# Reshaping a minibinder against a YabP family protein

The binder covers a patch of strands and adjoining loops on its target, a YabP family protein from Bacillota. This surface mixes aliphatic and aromatic side chains with backbone groups available for hydrogen bonding. No experiment stands behind the structures or outcomes here; all are predictions.

Target sequence: MKRSQKEGLKSKFIEALDLPKDVVLDLPRVTVTGKIGVLIENHRGIIEYGPEKVSINTSIGLLVIRGEGLFIKYVLADEIFVEGKVRAVEFEE

Starting binder, a helical design of 67 residues: SESLDARRLREVVSKAESALENIRNPRILKTYFERQYEYAKREGYSERILKVVEGYIAIAEELIAAQ

Modelled complex:
């Protein structure tokens, strides 16, 4: 399969090219804009969705957003935007 | 120039189709569409648009039944 071979070559060149690691390593990027919401990039799917808790799978563990009135505004292939009153953002193992 | 109703319909459909592709758990997908319906109703979206979202809820229900 050519996909895993490409990933091996890409990893080697990351260090040589000094590329942003979160983009190349598929690491989640979580941006909290206070009182507005949370933008999650490089997610691996929604695990749980309620008004006080949103759980999202990522390459480094389960991302848990706790709050009130949580509302998923949209879901894209690589991006989720959660609105609401955010109290905590945690990674669980 | 595009009317507000036409813009809202396009956005609702675009978000719904993206959710169908990207939310793998059909129970979570149903919850997502239900909350989109409640949001659209609160914001005064037209009955035409609300019926479209009801259609997406029905799709999620069929996916749950097919499990």

Each step mutates the reference, meaning the best binder so far, and is judged against it.

## The second helix and the target's strands

Step 1. On the binder's second helix, Ile28 rests against target Ile46 and Ile47. Would changing Ile28 to Gln hurt binding?

Result: Yes, it is predicted to hurt badly, and the binder can no longer be placed with confidence. A polar amide is probably a poor partner for these isoleucines.

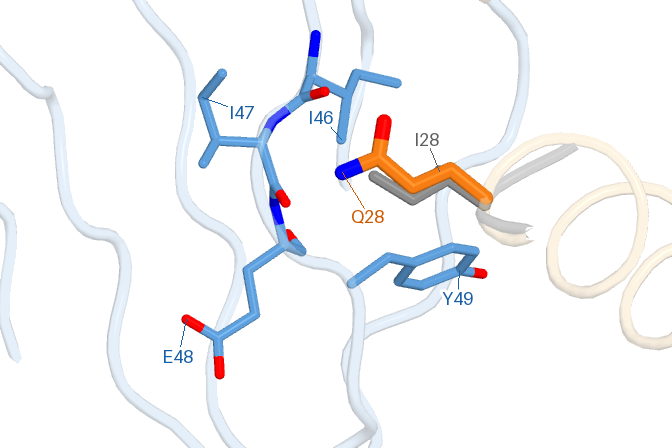
Ile28 to Gln, overlaid on the reference pose, with the old side chain gray, the new one orange and target Ile46, Ile47, Glu48 and Tyr49 blue. Dashes in these pictures mark polar contacts in a single prediction; the text follows the consensus of the predictions, so the two can differ.

Step 2. Binder Tyr32 touches target Tyr49, Ile72, Tyr74 and Val75; Arg35 meets target Tyr49, Gly50 and Phe71; and Gln36 hydrogen-bonds to the target backbone at Ile72 and Lys73. Can I order Tyr32 to Phe, Arg35 to Met and Gln36 to Met without losing binding?

Result: No, predicted binding drops. Phe32 and Met35 preserve much of the packing, but Met36 only grazes target Phe71, and binder Lys15 loses its bond to target Lys73. The missing hydrogen bonds may outweigh a new one from binder Asn22 to target Ala77.

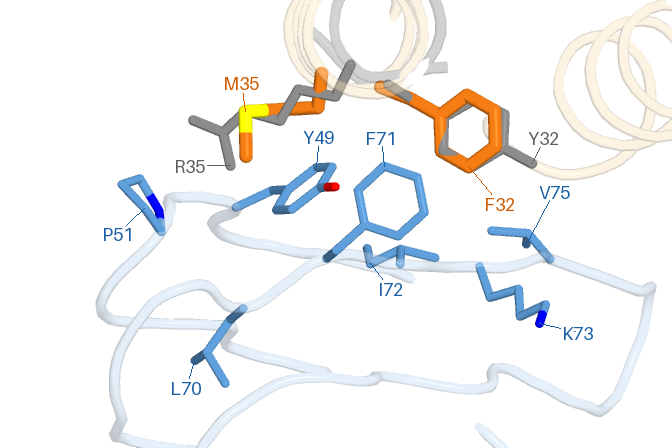
Tyr32 to Phe and Arg35 to Met, near target Tyr49, Phe71, Ile72 and Val75.

## The first helix and the adjoining loop

Step 3. Binder Lys15 bonds to the backbone of target Lys73 and lies against Tyr74; Asn22 touches target Leu76 and Ala77; and Ile23 meets target Ile46 and Val75. Do Lys15 to Arg, Asn22 to Val and Ile23 to Pro improve on the reference?

Result: No, computed binding declines sharply, with no dependable bound arrangement. Proline may distort the loop and remove useful packing, though the mutations cannot be judged separately.

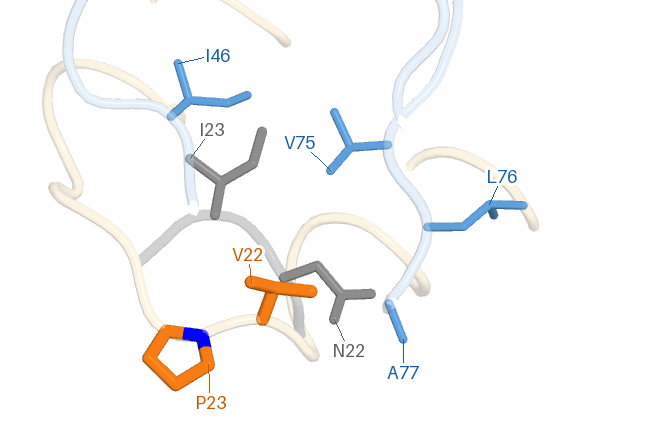
Ile23 to Pro and Asn22 to Val, overlaid on the reference pose beside target Ile46, Val75, Leu76 and Ala77.

Step 4. Binder Ser14, on the first helix, makes no lasting contact with the target. Would Ser14 to Glu hurt how the binder sticks?

Result: No, it is actually predicted to help, and this becomes the reference. Glu14 makes no lasting contact either, so the interface does not explain the gain. Glutamate's greater preference for helices might contribute.

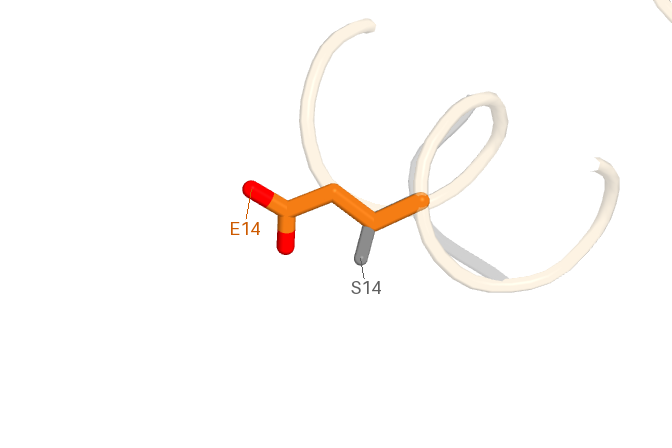
Ser14 to Glu, with no target residue near enough to draw.

Step 5. Binder Asn22 touches target Leu76 and Ala77, Arg24 in the loop has no steady partner, and Ile28 meets target Ile46 and Ile47. Can I make Asn22 to Phe, Arg24 to Pro and Ile28 to Val without sacrificing binding?

Result: Yes, binding is expected to improve, and all three carry forward. Phe22 spans target His43, Val75, Leu76 and Ala77, while its backbone bonds to that of target Ile46. Pro24 brushes target Ile46, and Val28 shifts to target Glu48. The ring's wider reach plausibly helps, but this step does not isolate it.

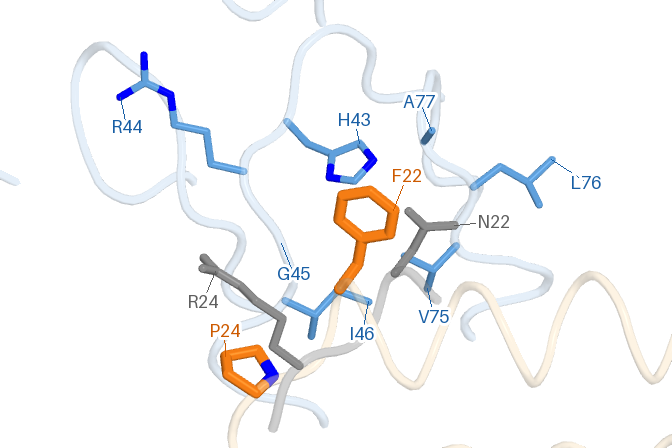
Asn22 to Phe and Arg24 to Pro, near target His43, Ile46, Val75, Leu76 and Ala77.

Step 6. Binder Phe22 now bridges the target's His43 loop and its Val75 to Ala77 stretch. Does the Phe22 to Leu version bind better than the reference?

Result: No, predicted binding falls steeply. Leu22 keeps target Val75, Leu76 and Ala77 but loses His43 and the backbone bond with Ile46. Being hydrophobic is apparently not enough: the larger, flat ring seems necessary to engage both sides.

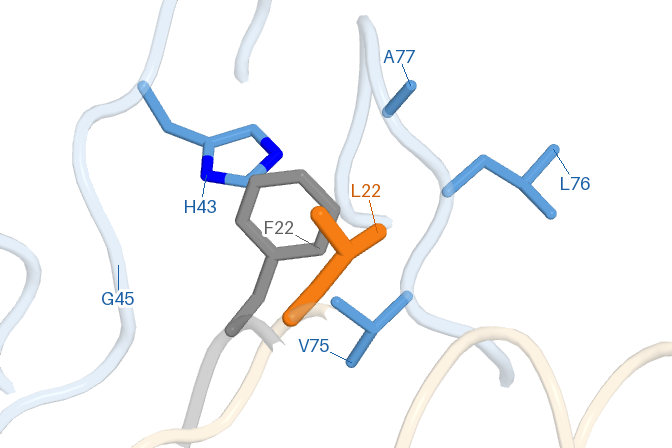
Phe22 to Leu, beside target His43, Gly45, Val75, Leu76 and Ala77.

## Across the binding face

Step 7. Binder Val28 touches target Glu48, Arg35 lies against target Tyr49 and Phe71, and Gln36 bonds to the target backbone at Ile72 and Lys73. Would Val28 to Met, Arg35 to Asp and Gln36 to Ile weaken binding?

Result: Yes, a large loss is predicted, and the binder's placement becomes uncertain. Aspartate lacks arginine's reach and isoleucine's side chain cannot hydrogen-bond, either of which could matter.

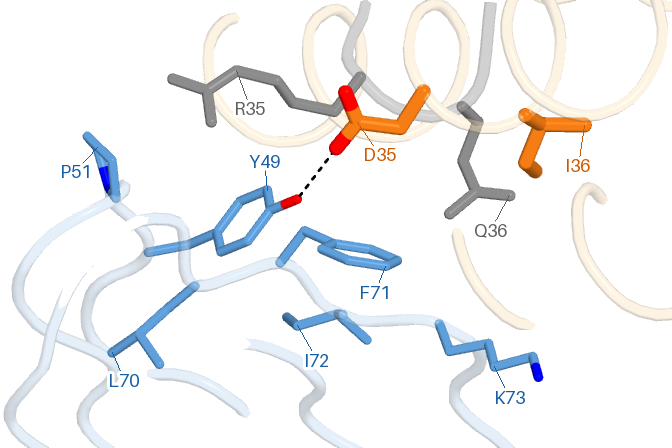
Arg35 to Asp and Gln36 to Ile, near target Tyr49, Phe71, Ile72 and Lys73.

Step 8. Binder Ser18 bonds to the backbone of target Val75 and touches Leu76; Arg35 meets target Tyr49 and Phe71; and Tyr39 also leans on that phenylalanine. Can I order Ser18 to Gln, Arg35 to Asn and Tyr39 to Arg without worrying about binding?

Result: No, modelled binding is much weaker. Asn35 hydrogen-bonds to target Tyr49 and Arg39 forms a salt bridge with target Glu83, but Gln18 loses serine's bond. Binder Phe22 also lets go of target His43, Ile46 and Val75. The new polar contacts seem unable to offset these losses.

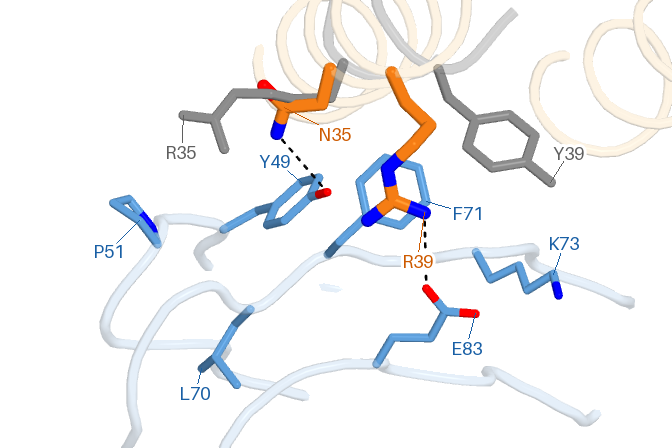
Arg35 to Asn and Tyr39 to Arg, near target Tyr49, Phe71, Lys73 and Glu83.

Step 9. Binder Ala19 just reaches target Val75, and Ile23 sits against target Ile46. Compared with the reference, do Ala19 to Asp and Ile23 to Met improve binding?

Result: No, predicted binding declines greatly, and no reliable complex emerges. One possible cause is the cost of putting a charged aspartate beside a nonpolar valine, though methionine may share the blame.

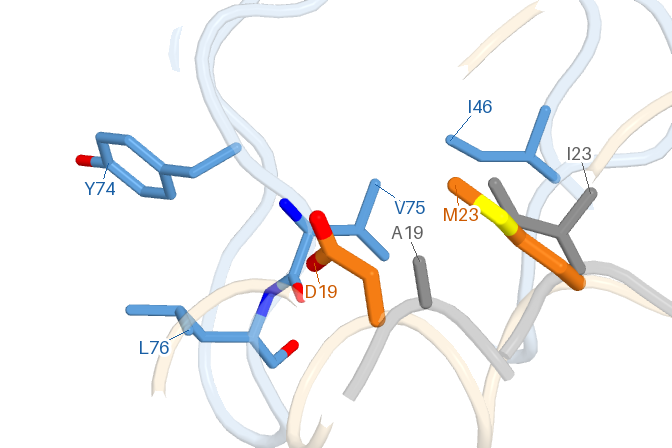
Ile23 to Met and Ala19 to Asp, overlaid on the reference pose near target Ile46, Tyr74, Val75 and Leu76.

Step 10. Binder Val28 meets target Glu48; Tyr32 covers target Tyr49, Ile72 and Val75; and Gln36 bonds to the target backbone at Ile72 and Lys73. Would Val28 to Ile, Tyr32 to Phe and Gln36 to Met hurt?

Result: Yes, they are predicted to hurt considerably. Ile28 regains target Ile46 and Ile47, and Phe32 keeps the aromatic packing. However, Met36 gives up the backbone bonds and binder Phe22 loses target His43. As in step 2, nonpolar packing seems a poor substitute for the polar contacts.

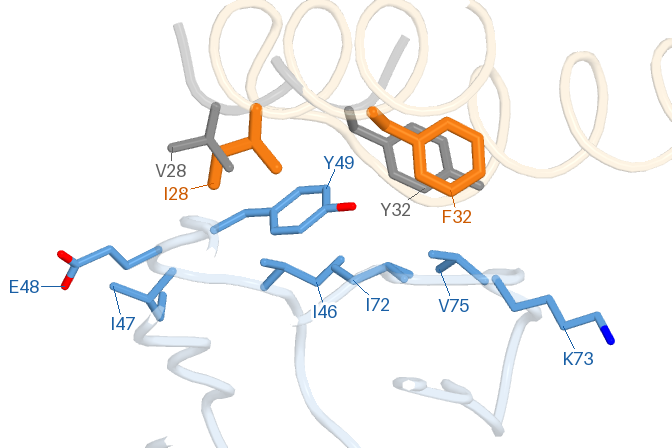
Tyr32 to Phe and Val28 to Ile, near target Ile46, Ile47, Tyr49, Ile72 and Val75.

Step 11. Binder Phe22 reaches between target His43 and Val75, Thr31 touches target Tyr49, and Gln36 holds the target backbone at Ile72 and Lys73. Can I make Phe22 to Asn, Thr31 to Ile and Gln36 to Ala and keep binding intact?

Result: No, a steep drop is expected. Ile31 still touches target Tyr49, but Asn22 retreats to target Leu76 and Ala77, bonding to the latter's backbone, and Ala36 merely skims target Phe71. Losing the ring and glutamine's bonds together probably explains the drop.

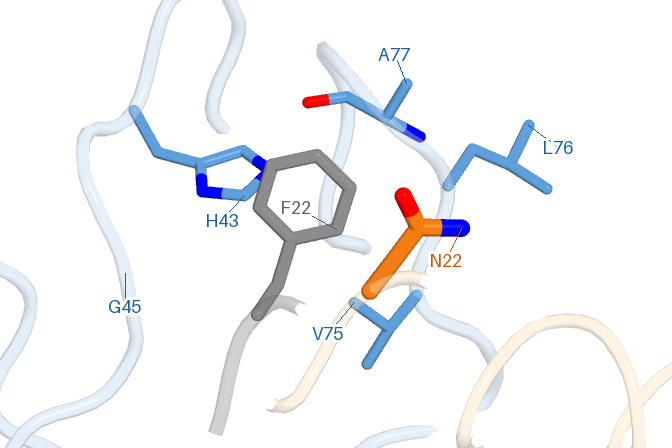
Phe22 to Asn, beside target His43, Val75, Leu76 and Ala77.

Step 12. Binder Phe22 and, lightly, Pro24 meet the target loop containing Ile46, while Gln36 bonds to target Ile72 and Lys73. Does a version with Phe22 to Asn, Pro24 to Arg and Gln36 to Arg beat the reference?

Result: No, computed binding is far poorer, without a trustworthy pose. The starting binder accommodates Asn22 and Arg24, which casts suspicion on Arg36, although the surrounding sequence differs too.

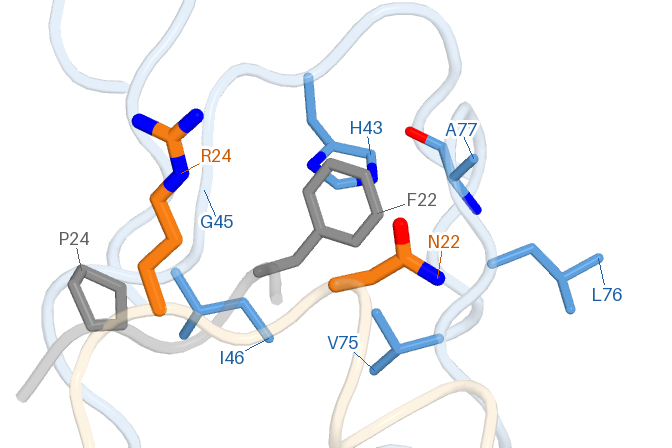
Phe22 to Asn and Pro24 to Arg, near target His43, Ile46, Val75 and Leu76.

Step 13. Binder Ser18 hydrogen-bonds to the backbone of target Val75 and touches Leu76. Would Ser18 to Ala loosen the binder's hold?

Result: No, no real effect is predicted, and the reference keeps serine. Ala18 retains target Leu76, while binder Tyr32 picks up a bond to the backbone of target Val75, perhaps compensating for serine's. Binder Phe22 trades target Val75 and Leu76 for Gly45 but keeps His43 and Ile46.

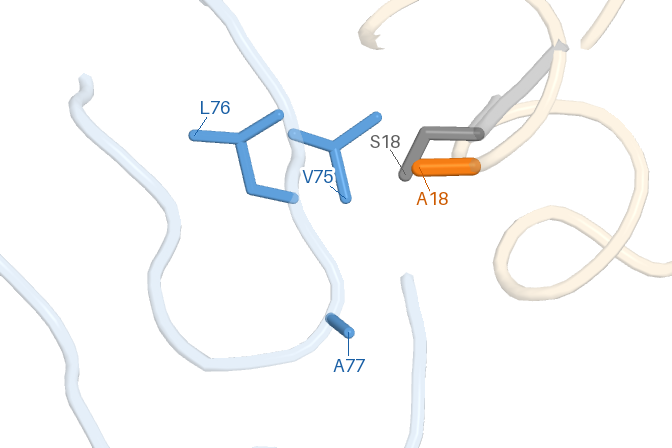
Ser18 to Ala, beside target Val75, Leu76 and Ala77.

## The helices in and around the interface

Step 14. Neither Ala40 on the binder's second helix nor Ile59 on its third touches the target consistently. Can I order Ala40 to Leu and Ile59 to Lys without losing binding?

Result: Yes, predicted binding improves, and both join the reference. Neither new residue has a steady target partner. Binder Tyr39 gains packing against target Lys73, while Gln36 keeps its bond to target Lys73 but loses that to Ile72. These shifts do not clearly explain the gain; the helices may settle differently.

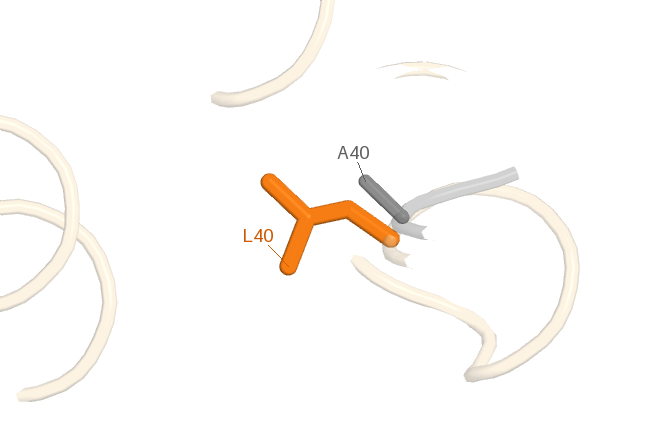
Ala40 to Leu, with no target residue close enough to show.

Step 15. Binder Phe22 contacts target His43, Ile46 and Val75 through Ala77; Tyr32 covers target Tyr49, Ile72 and Val75; and Gln36 bonds to target Lys73. Do Phe22 to Ser, Tyr32 to Phe and Gln36 to Arg improve binding?

Result: No, modelled binding declines heavily. Phe32 keeps tyrosine's partners, and Arg36 bonds to the target backbone at Ile72 and Lys73. Ser22 retains the backbone bond with target Ile46 but none of the ring's packing, which is the likeliest source of the loss.

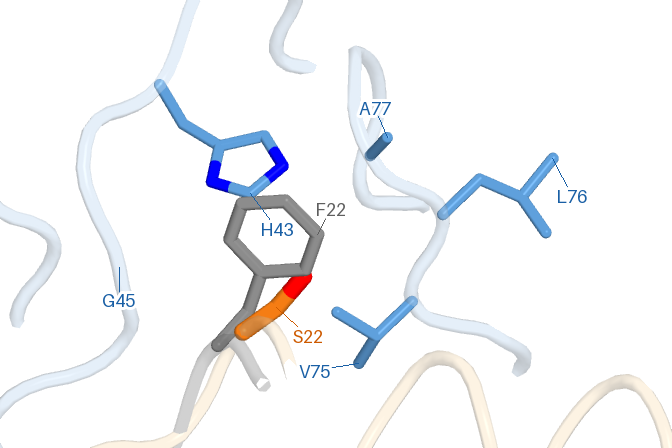
Phe22 to Ser, beside target His43, Val75, Leu76 and Ala77.

Step 16. Binder Val28 rests on target Glu48, Arg35 lies along target Tyr49 and Phe71, and Gln36 bonds to target Lys73. Would Val28 to Tyr, Arg35 to Val and Gln36 to Phe harm binding?

Result: Yes, severe harm is predicted, leaving no convincing placement. The new rings may crowd the target's strands, while valine shortens the reach toward its aromatic residues.

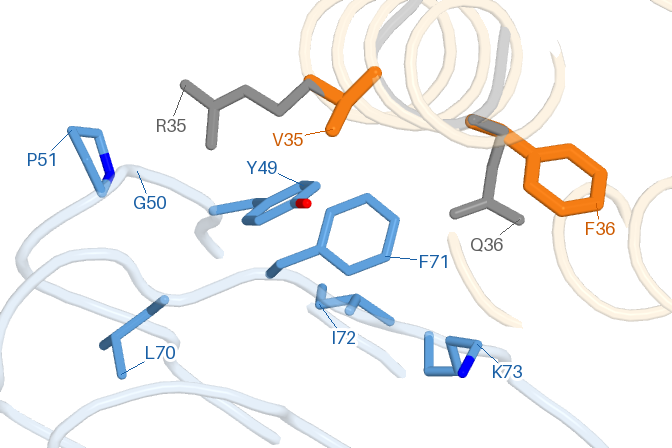
Arg35 to Val and Gln36 to Phe, overlaid on the reference pose near target Tyr49, Phe71, Ile72 and Lys73.

## The whole interface

The best design comes from step 14 and is predicted to bind far better than the start. It carries Ser14 to Glu, Asn22 to Phe, Arg24 to Pro, Ile28 to Val, Ala40 to Leu and Ile59 to Lys.

Final binder: SESLDARRLREVVEKAESALEFIPNPRVLKTYFERQYEYLKREGYSERILKVVEGYIAKAEELIAAQ

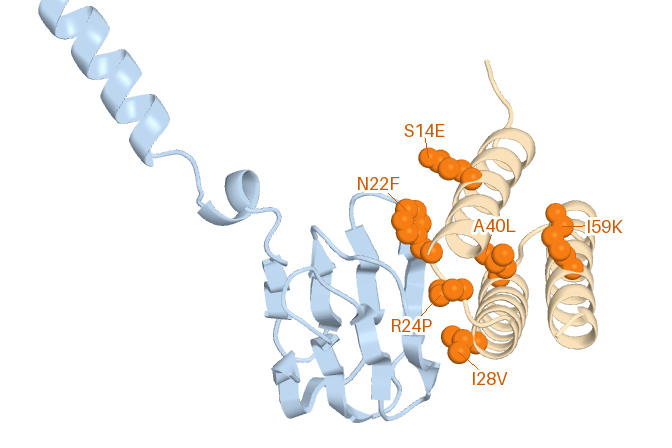
The final complex, with the target pale blue, the binder pale orange and side chains that differ from the start as orange spheres.

What does this target want from a binder? The predictions most clearly favor an aromatic ring at binder position 22, reaching target His43 while the backbone pairs with target Ile46. Even leucine falls well short of phenylalanine.

Along the binder's second helix, they favor a branched, nonpolar residue at 28, Tyr32 and a long Arg35 against target Tyr49, Tyr39 against target Phe71, and Gln36 bonding to the target backbone. Every step replacing Gln36 fares worse, but positions 32, 35, 36 and 39 change only alongside others, so their individual needs remain inferred. Binder position 18 accepts serine or alanine, and outside the contact surface Glu14 and the Leu40 and Lys59 pair are favored.

The predictions argue against glutamine at binder position 28 and smaller side chains at 22. More tentatively, they discourage a charge at 19, replacing Ile23, and trading the hydrogen bonding of Gln36 for nonpolar bulk.